Substitutions in a nanobody against a DUF2292 domain-containing protein

The starting design was a 118-residue nanobody, modelled with all three CDR loops against a largely helical surface of a DUF2292 domain-containing protein from Alphaproteobacteria. Every structure and binding outcome here came from computation, with no experimental data behind it. Numbering runs sequentially along each chain, without an antibody scheme.

Target sequence: MFIVQGKPREPEGIEKATADSREEALETASDFLNRGFPFVTVVGDGRVYTVDEFAMTVINRRKHGRSVAR

Starting nanobody: EVQLVESGGGLVQPGGSLRLSCTASGMSSIIYVMGWYRQAPGNQRELAATISSEGLTLYADSVKGRFTISRDKNTVYLQMNSLKPEDTAVYYCHLGPLSRYGKLKDYWGQGTQVTVSS

Modelled complex:
Amino acid sequence: MFIVQGKPREPEGIEKATADSREEALETASDFLNRGFPFVTVVGDGRVYTVDEFAMTVINRRKHGRSVAR
Amino acid sequence: EVQLVESGGGLVQPGGSLRLSCTASGMSSIIYVMGWYRQAPGNQRELAATISSEGLTLYADSVKGRFTISRDKNTVYLQMNSLKPEDTAVYYCHLGPLSRYGKLKDYWGQGTQVTVSS
Repeated sequence: MFIVQGKPREPEGIEKATADSREEALETASDFLNRGFPFVTVVGDGRVYTVDEFAMTVINRRKHGRSVAR
Repeated sequence: EVQLVESGGGLVQPGGSLRLSCTASGMSSIIYVMGWYRQAPGNQRELAATISSEGLTLYADSVKGRFTISRDKNTVYLQMNSLKPEDTAVYYCHLGPLSRYGKLKDYWGQGTQVTVSS
């Protein structure tokens, strides 16, 4: 499970959404950026990612597959 | 519409070098990665190198130290040095994943042949 967070420009607090997959989380994060939120992060894997960093995790997992073969 | 224009493949001797380039246009999103995948006959398409909008890189273990990916806005370059016969493959420019209407999409170039042979 991932939490996507976006801070609207001012002063409405933080918009959050949950996602059950990396792909869903990246879709949501991209949507927040396209809506003009200046700061978007993804929380998961015990850390906080920028959207750029998180996109690379999606690519990296495709490279390794699901545990190297399955 | 997203378009990818590739160039730079060819035939080289082992130990030689090639430089691939790919220019993307038509994107509406600012967050995407670009890179290169390759496919040798009888194999699945595999990642060779990718680079993020902010310059984070990821390489396949088989090319580390020999290939260098770089990016200037919407153009990605792959410098391939110390080429080996096992690098022979069709190389595909990749852009994505891009979100469009809430769904991720991947875009692929037409492919360019790289052949490393005596």

In CDR1, I31 lay against target L33 and V51, and V33 against target M56 and I59. CDR2 gathered around target D52, hydrogen bonding through the S52 side chain and the backbone of S53 and E54, while T50, L56 and L58 covered the stretch from target E53 to N60. In CDR3, P97 touched target L26 and I59, L104 rested on target E23, L26 and E27, and D106 formed a salt bridge with target R62. Each mutant was compared with the working design, the best one up to that point, and every substitution refers to the nanobody.

With P97V in place, the starting design was predicted to remain the better binder. Proline had bridged target L26 and I59, whereas the valine mutant could not be placed with confidence. Valine is also nonpolar, so the difficulty may have been in how it shaped the loop.

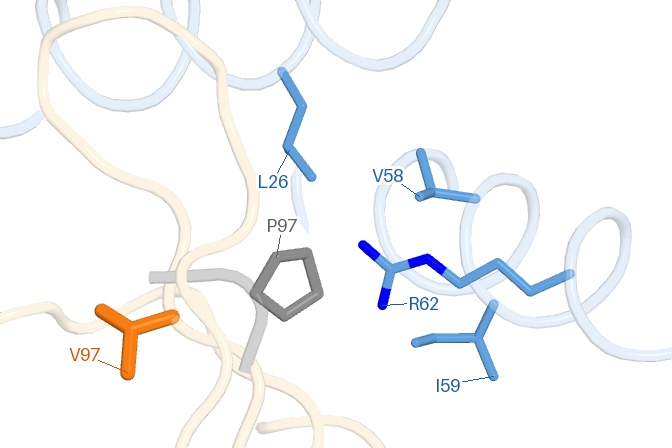
P97V laid onto the earlier pose near target L26, V58, I59 and R62, with the old side chain gray, the new one orange and target residues blue. Each close-up shows one of several predicted models, with close polar atoms joined by dashes; the text follows the consensus of the predictions, so the two can differ.

S99N was expected to leave the complex about as strong as before. Serine had only grazed target E27 and S30; asparagine lay against both and hydrogen bonded to the E27 backbone. The added contact brought no clear benefit, and S99 stayed.

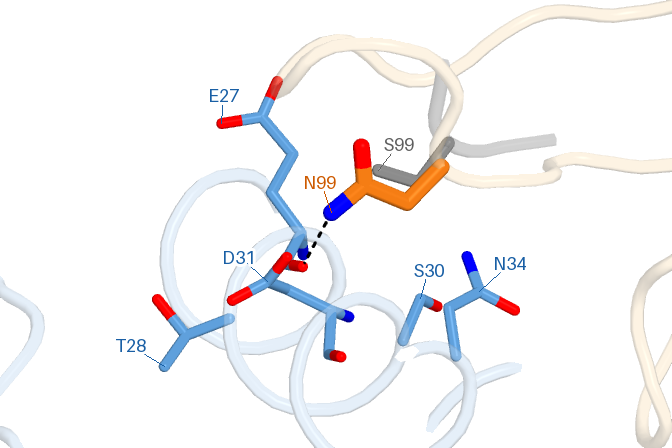
S99N beside target E27, S30 and D31.

Introducing P97L left predicted binding roughly intact. Leucine gave up proline's contact with target L26 and only brushed target I59. The pose shifted, bringing L47 and T50 onto target N60 but costing the S53 backbone bond to target D52. Gains and losses apparently cancelled, and proline was retained.

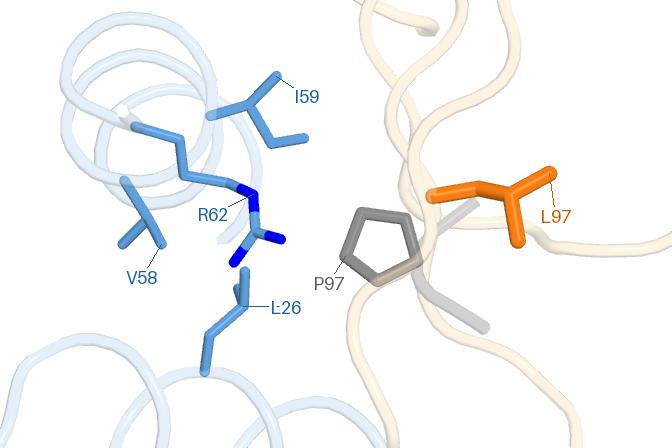
P97L with target L26, V58, I59 and R62.

Given S99D+L104I, the mutant was predicted to outperform the starting design, and it became the working design. D99 made no steady contact, while I104 kept target E23 and the backbone bond to target E27 but let go of target L26. The new contacts lay elsewhere: I30 with target L33, I31 with target S30, and P97 with target V58. Better seating of the loops could explain the gain, though neither substitution could be credited alone.

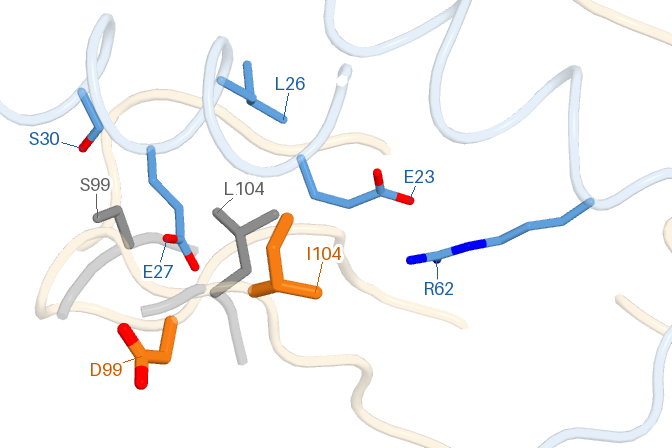
L104I and S99D near target E23, L26, E27 and S30.

I31Q+K103N was expected to weaken the complex greatly. I31 had nestled among target S30, L33 and V51, K103 had skimmed target E27, and the mutant had no reliable pose. A polar amide would plausibly suit that mostly nonpolar patch poorly, but the lysine's loss could also have mattered.

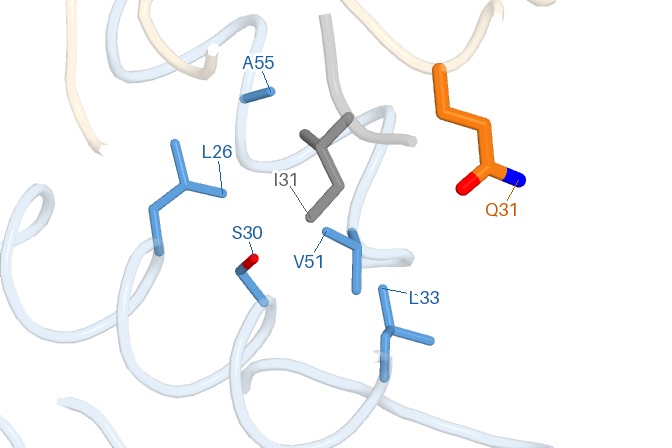
I31Q laid onto the earlier pose among target S30, L33 and V51.

Introducing S53T+L98F lowered predicted binding. T53 kept the backbone bond to target D52 but lost serine's side-chain bond, and F98 added target S30 to leucine's contact with target L26. The E54 backbone also bonded to target D52 again. These contacts did not clearly explain the decline.

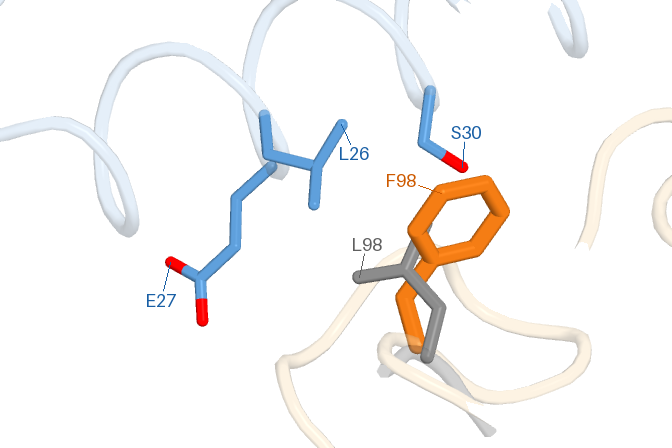
L98F next to target L26, E27 and S30.

Against G102N, the working design was predicted to stay the better binder. Glycine had hardly reached target E27 and S30, and asparagine hydrogen bonded to S30. However, L47 lost target K63 and T50 lost target I59, suggesting that the local bond came at the expense of fit elsewhere.

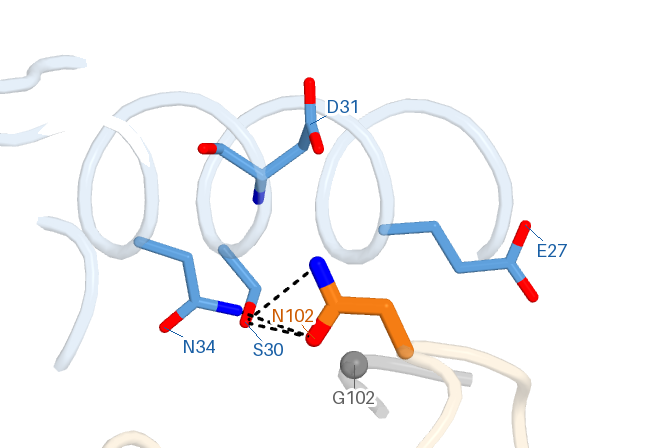
G102N facing target E27, S30, D31 and N34.

L58N was expected to strengthen the complex, and it joined the working design. Leucine had leaned on target M56 and N60; asparagine left M56 and hydrogen bonded to N60. T50 bonded to target N60 as well, and V33 reached target A55. An amide can both donate and accept hydrogen bonds, which probably made it a better partner than leucine for the target's asparagine.

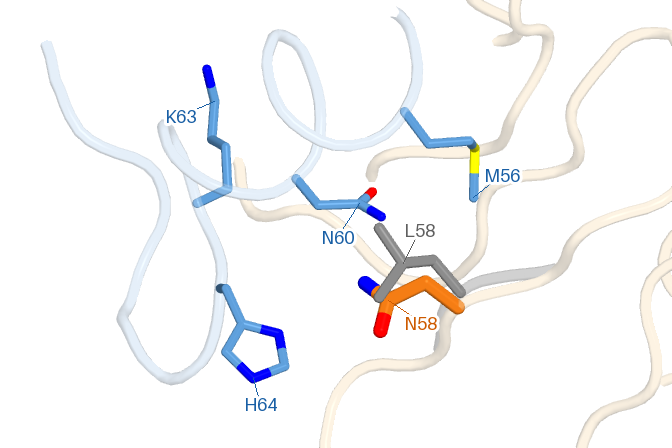
L58N beside target M56 and N60.

Introducing G102D+I104W sharply lowered predicted binding. D102 found no steady partner. W104 covered target E23, L26 and E27 but lacked isoleucine's backbone bond to E27, and across the interface S53 lost both bonds to target D52 and T50 its bond to target N60. The bulky ring may have unseated the nanobody, or the aspartate may have been repelled by target E27 and D31.

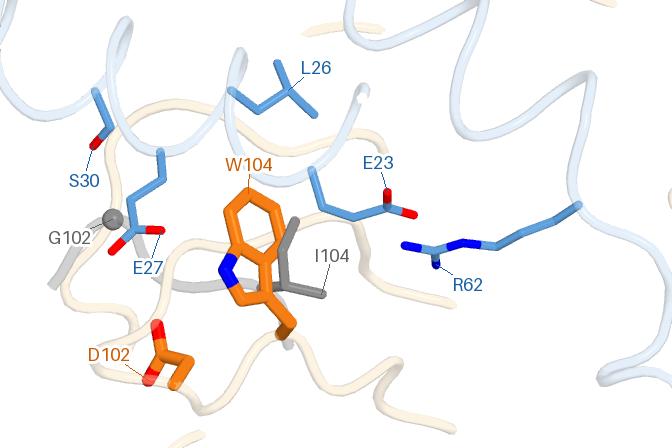
I104W and G102D near target E23, L26, E27 and S30.

With L98V+K103N, the working design was predicted to remain far ahead. Valine touched target L26 as leucine had, N103 lost lysine's faint contact with target E27, and T50 came off target M56. Such small changes hardly accounted for the drop, although removing a positive charge near an acidic helix could have contributed.

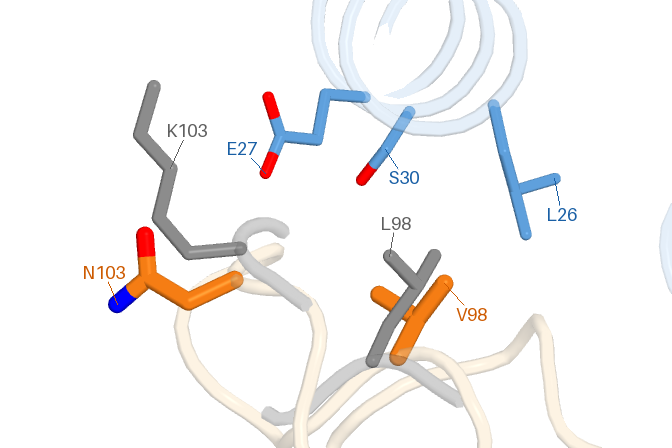
L98V and K103N with target L26, E27 and S30.

S52A+P97Y+G102Y was expected to weaken the complex. A52 still touched target D52 but had no hydroxyl to bond with it. Y97 kept only a trace of contact with target I59, where proline had also met target L26 and V58, and Y102 settled against target E27. The pose moved, and the side-chain bonds from S53 to target D52 and from N58 to target N60 disappeared. Those polar losses offered a likely explanation.

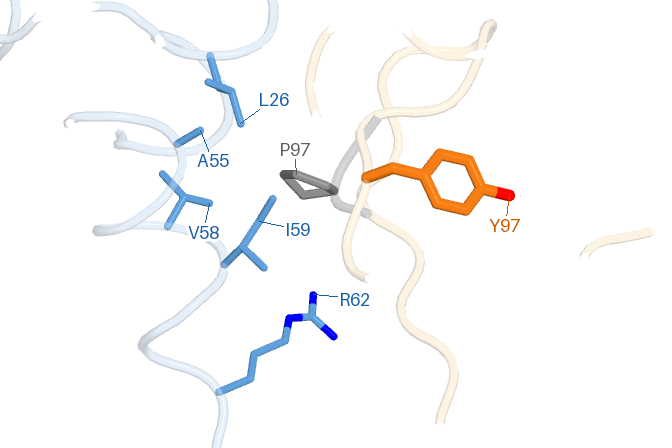
P97Y near target L26, V58 and I59.

Introducing G96P cut predicted binding severely. Glycine had made only glancing contact with target I59, yet the mutant had no dependable pose. CDR3 may have needed a backbone shape, or room, that glycine allowed and proline did not.

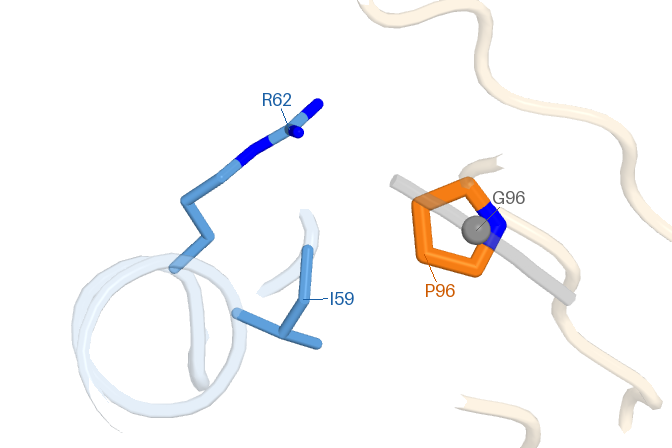
G96P alongside target I59 and R62.

With K103H+D106Q, the mutant was predicted to fall far short of the working design. It could not be positioned with confidence. Glutamine lacked the charge behind the D106 salt bridge to target R62, and mostly neutral histidine replaced the lysine near target E27. Either loss of complementary charge could have been responsible.

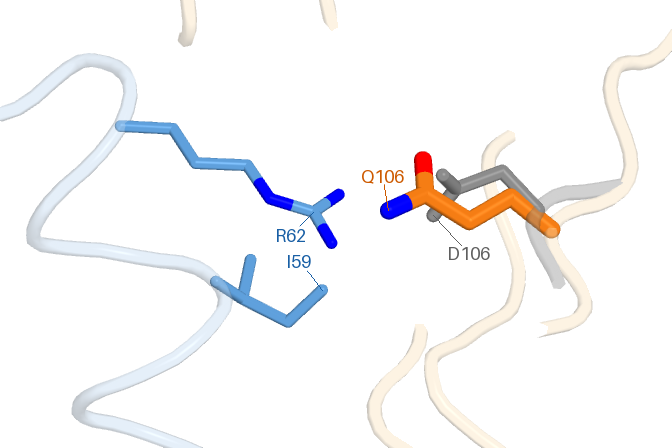
D106Q laid onto the earlier pose beside target I59 and R62.

T50Q+S52R+G96W was expected to weaken the complex drastically. T50 and S52 had flanked target M56 while bonding to target N60 and D52, respectively, and G96 had sat near target I59. No convincing pose emerged, perhaps because three larger side chains crowded a closely fitted surface.

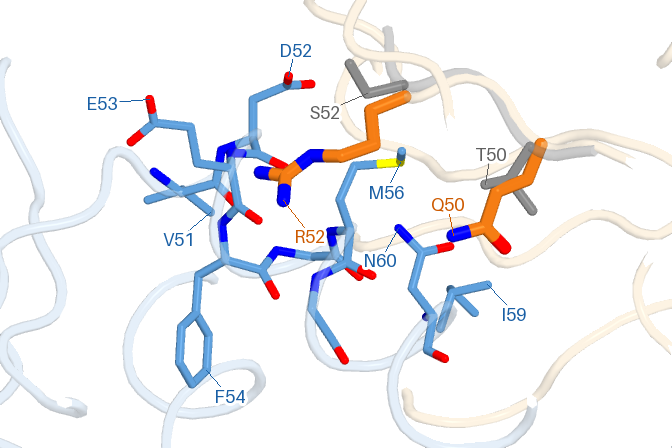
S52R and T50Q laid onto the earlier pose near target D52, M56 and N60.

Introducing S53R raised predicted binding, and it was carried forward. Arginine kept the backbone bond to target D52 and gave up serine's side-chain bond without forming a salt bridge. I30 regained target L33, and framework Q44 bonded to target H64. A positive charge near target D52 and the nanobody's own E54 may have eased repulsion between them, something threonine could not have done.

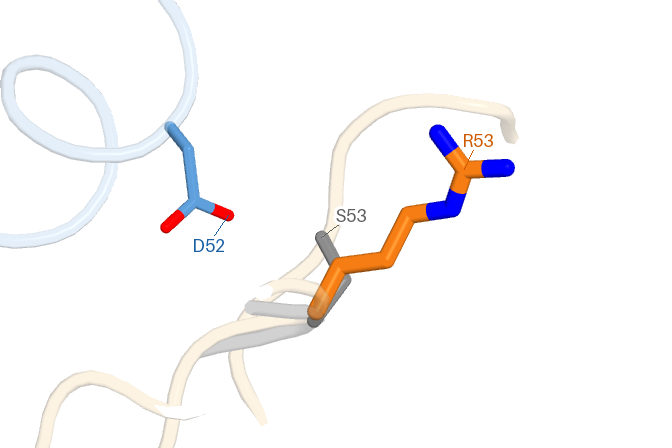
S53R next to target D52.

Against Y32F+L98V+G102N, the working design was predicted to be much the better binder. Y32 had made no steady contact, but in a shifted pose F32 spread over target L26, S30, L33, V51 and A55, while I31 lost target S30, L33 and V51. V98 left target L26, and N102 merely grazed target E27. Phenylalanine seemed to have displaced I31, and a new salt bridge from R53 to target D52 did not compensate.

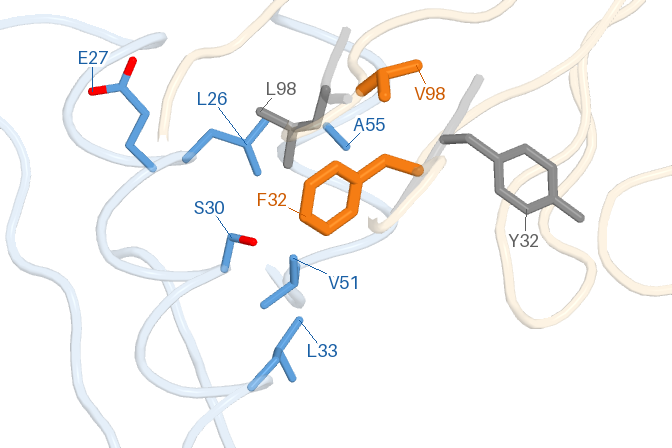
Y32F and L98V among target L26, S30, L33, V51 and A55.

P97L+L98V+G102N was expected to strengthen the complex, and it became the working design. L97 traded proline's contacts for a light touch on target I59, and the pose shifted. V98 met target S30 as well as L26, and N102 hydrogen bonded to target S30, D31 and N34, where glycine had contributed almost nothing. Framework Y37 replaced Q44 at target H64, and R45 reached target R66. P97L alone had been neutral and G102N alone unfavorable in earlier backgrounds, so the gain probably depended on a combination that brought the asparagine within reach of its partners.

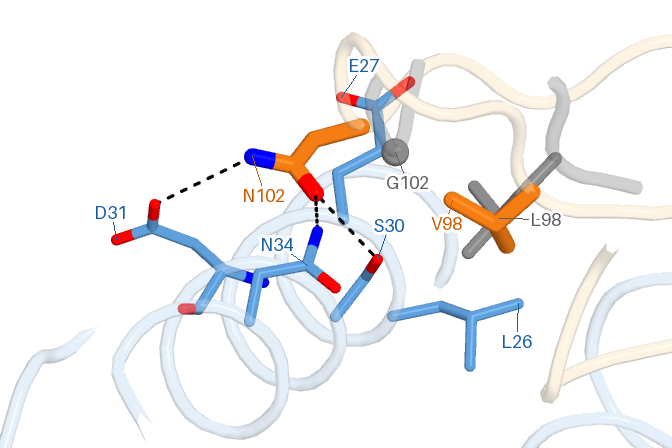
G102N and L98V against target L26, S30, D31 and N34.

This was the best design overall, carrying S53R+L58N+P97L+L98V+S99D+G102N+L104I. It had a confidently modelled interface and was predicted to bind far better than the start.

Final nanobody: EVQLVESGGGLVQPGGSLRLSCTASGMSSIIYVMGWYRQAPGNQRELAATISREGLTNYADSVKGRFTISRDKNTVYLQMNSLKPEDTAVYYCHLGLVDRYNKIKDYWGQGTQVTVSS

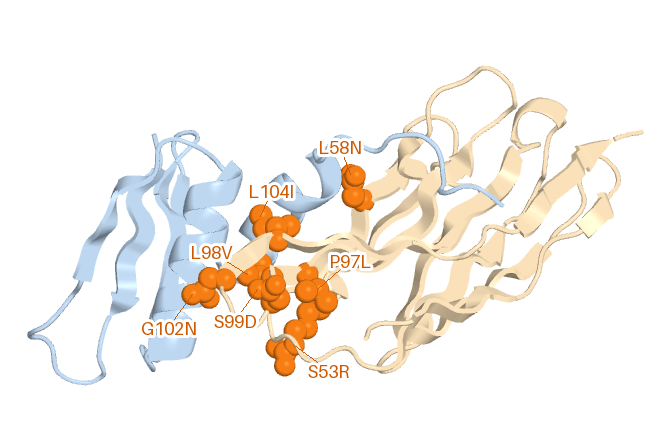
The whole final complex, with the target pale blue, the nanobody pale orange and side chains that differ from the start as orange spheres.

For this target, the predictions favored a nonpolar center, with I30, I31, V33, V98 and I104 covering target L26, L33, V51, A55, M56 and I59. Around it they favored matched polar groups: S52 and the CDR2 backbone at target D52, arginine nearby at position 53, T50 and N58 toward target N60, and acidic D106 at target R62. N102 suited target S30, D31 and N34, but helped only as part of a reshaped CDR3.

The predictions argued against valine at position 97 and against replacing G96. Less certainly, since these came only in combinations, they disfavored a polar residue at 31, phenylalanine at 32, bulk at 50, 52 or 104, and loss of the charge at 103 or 106. An extra local contact was not enough to improve predicted binding, and had to be judged by how the whole nanobody settled around it.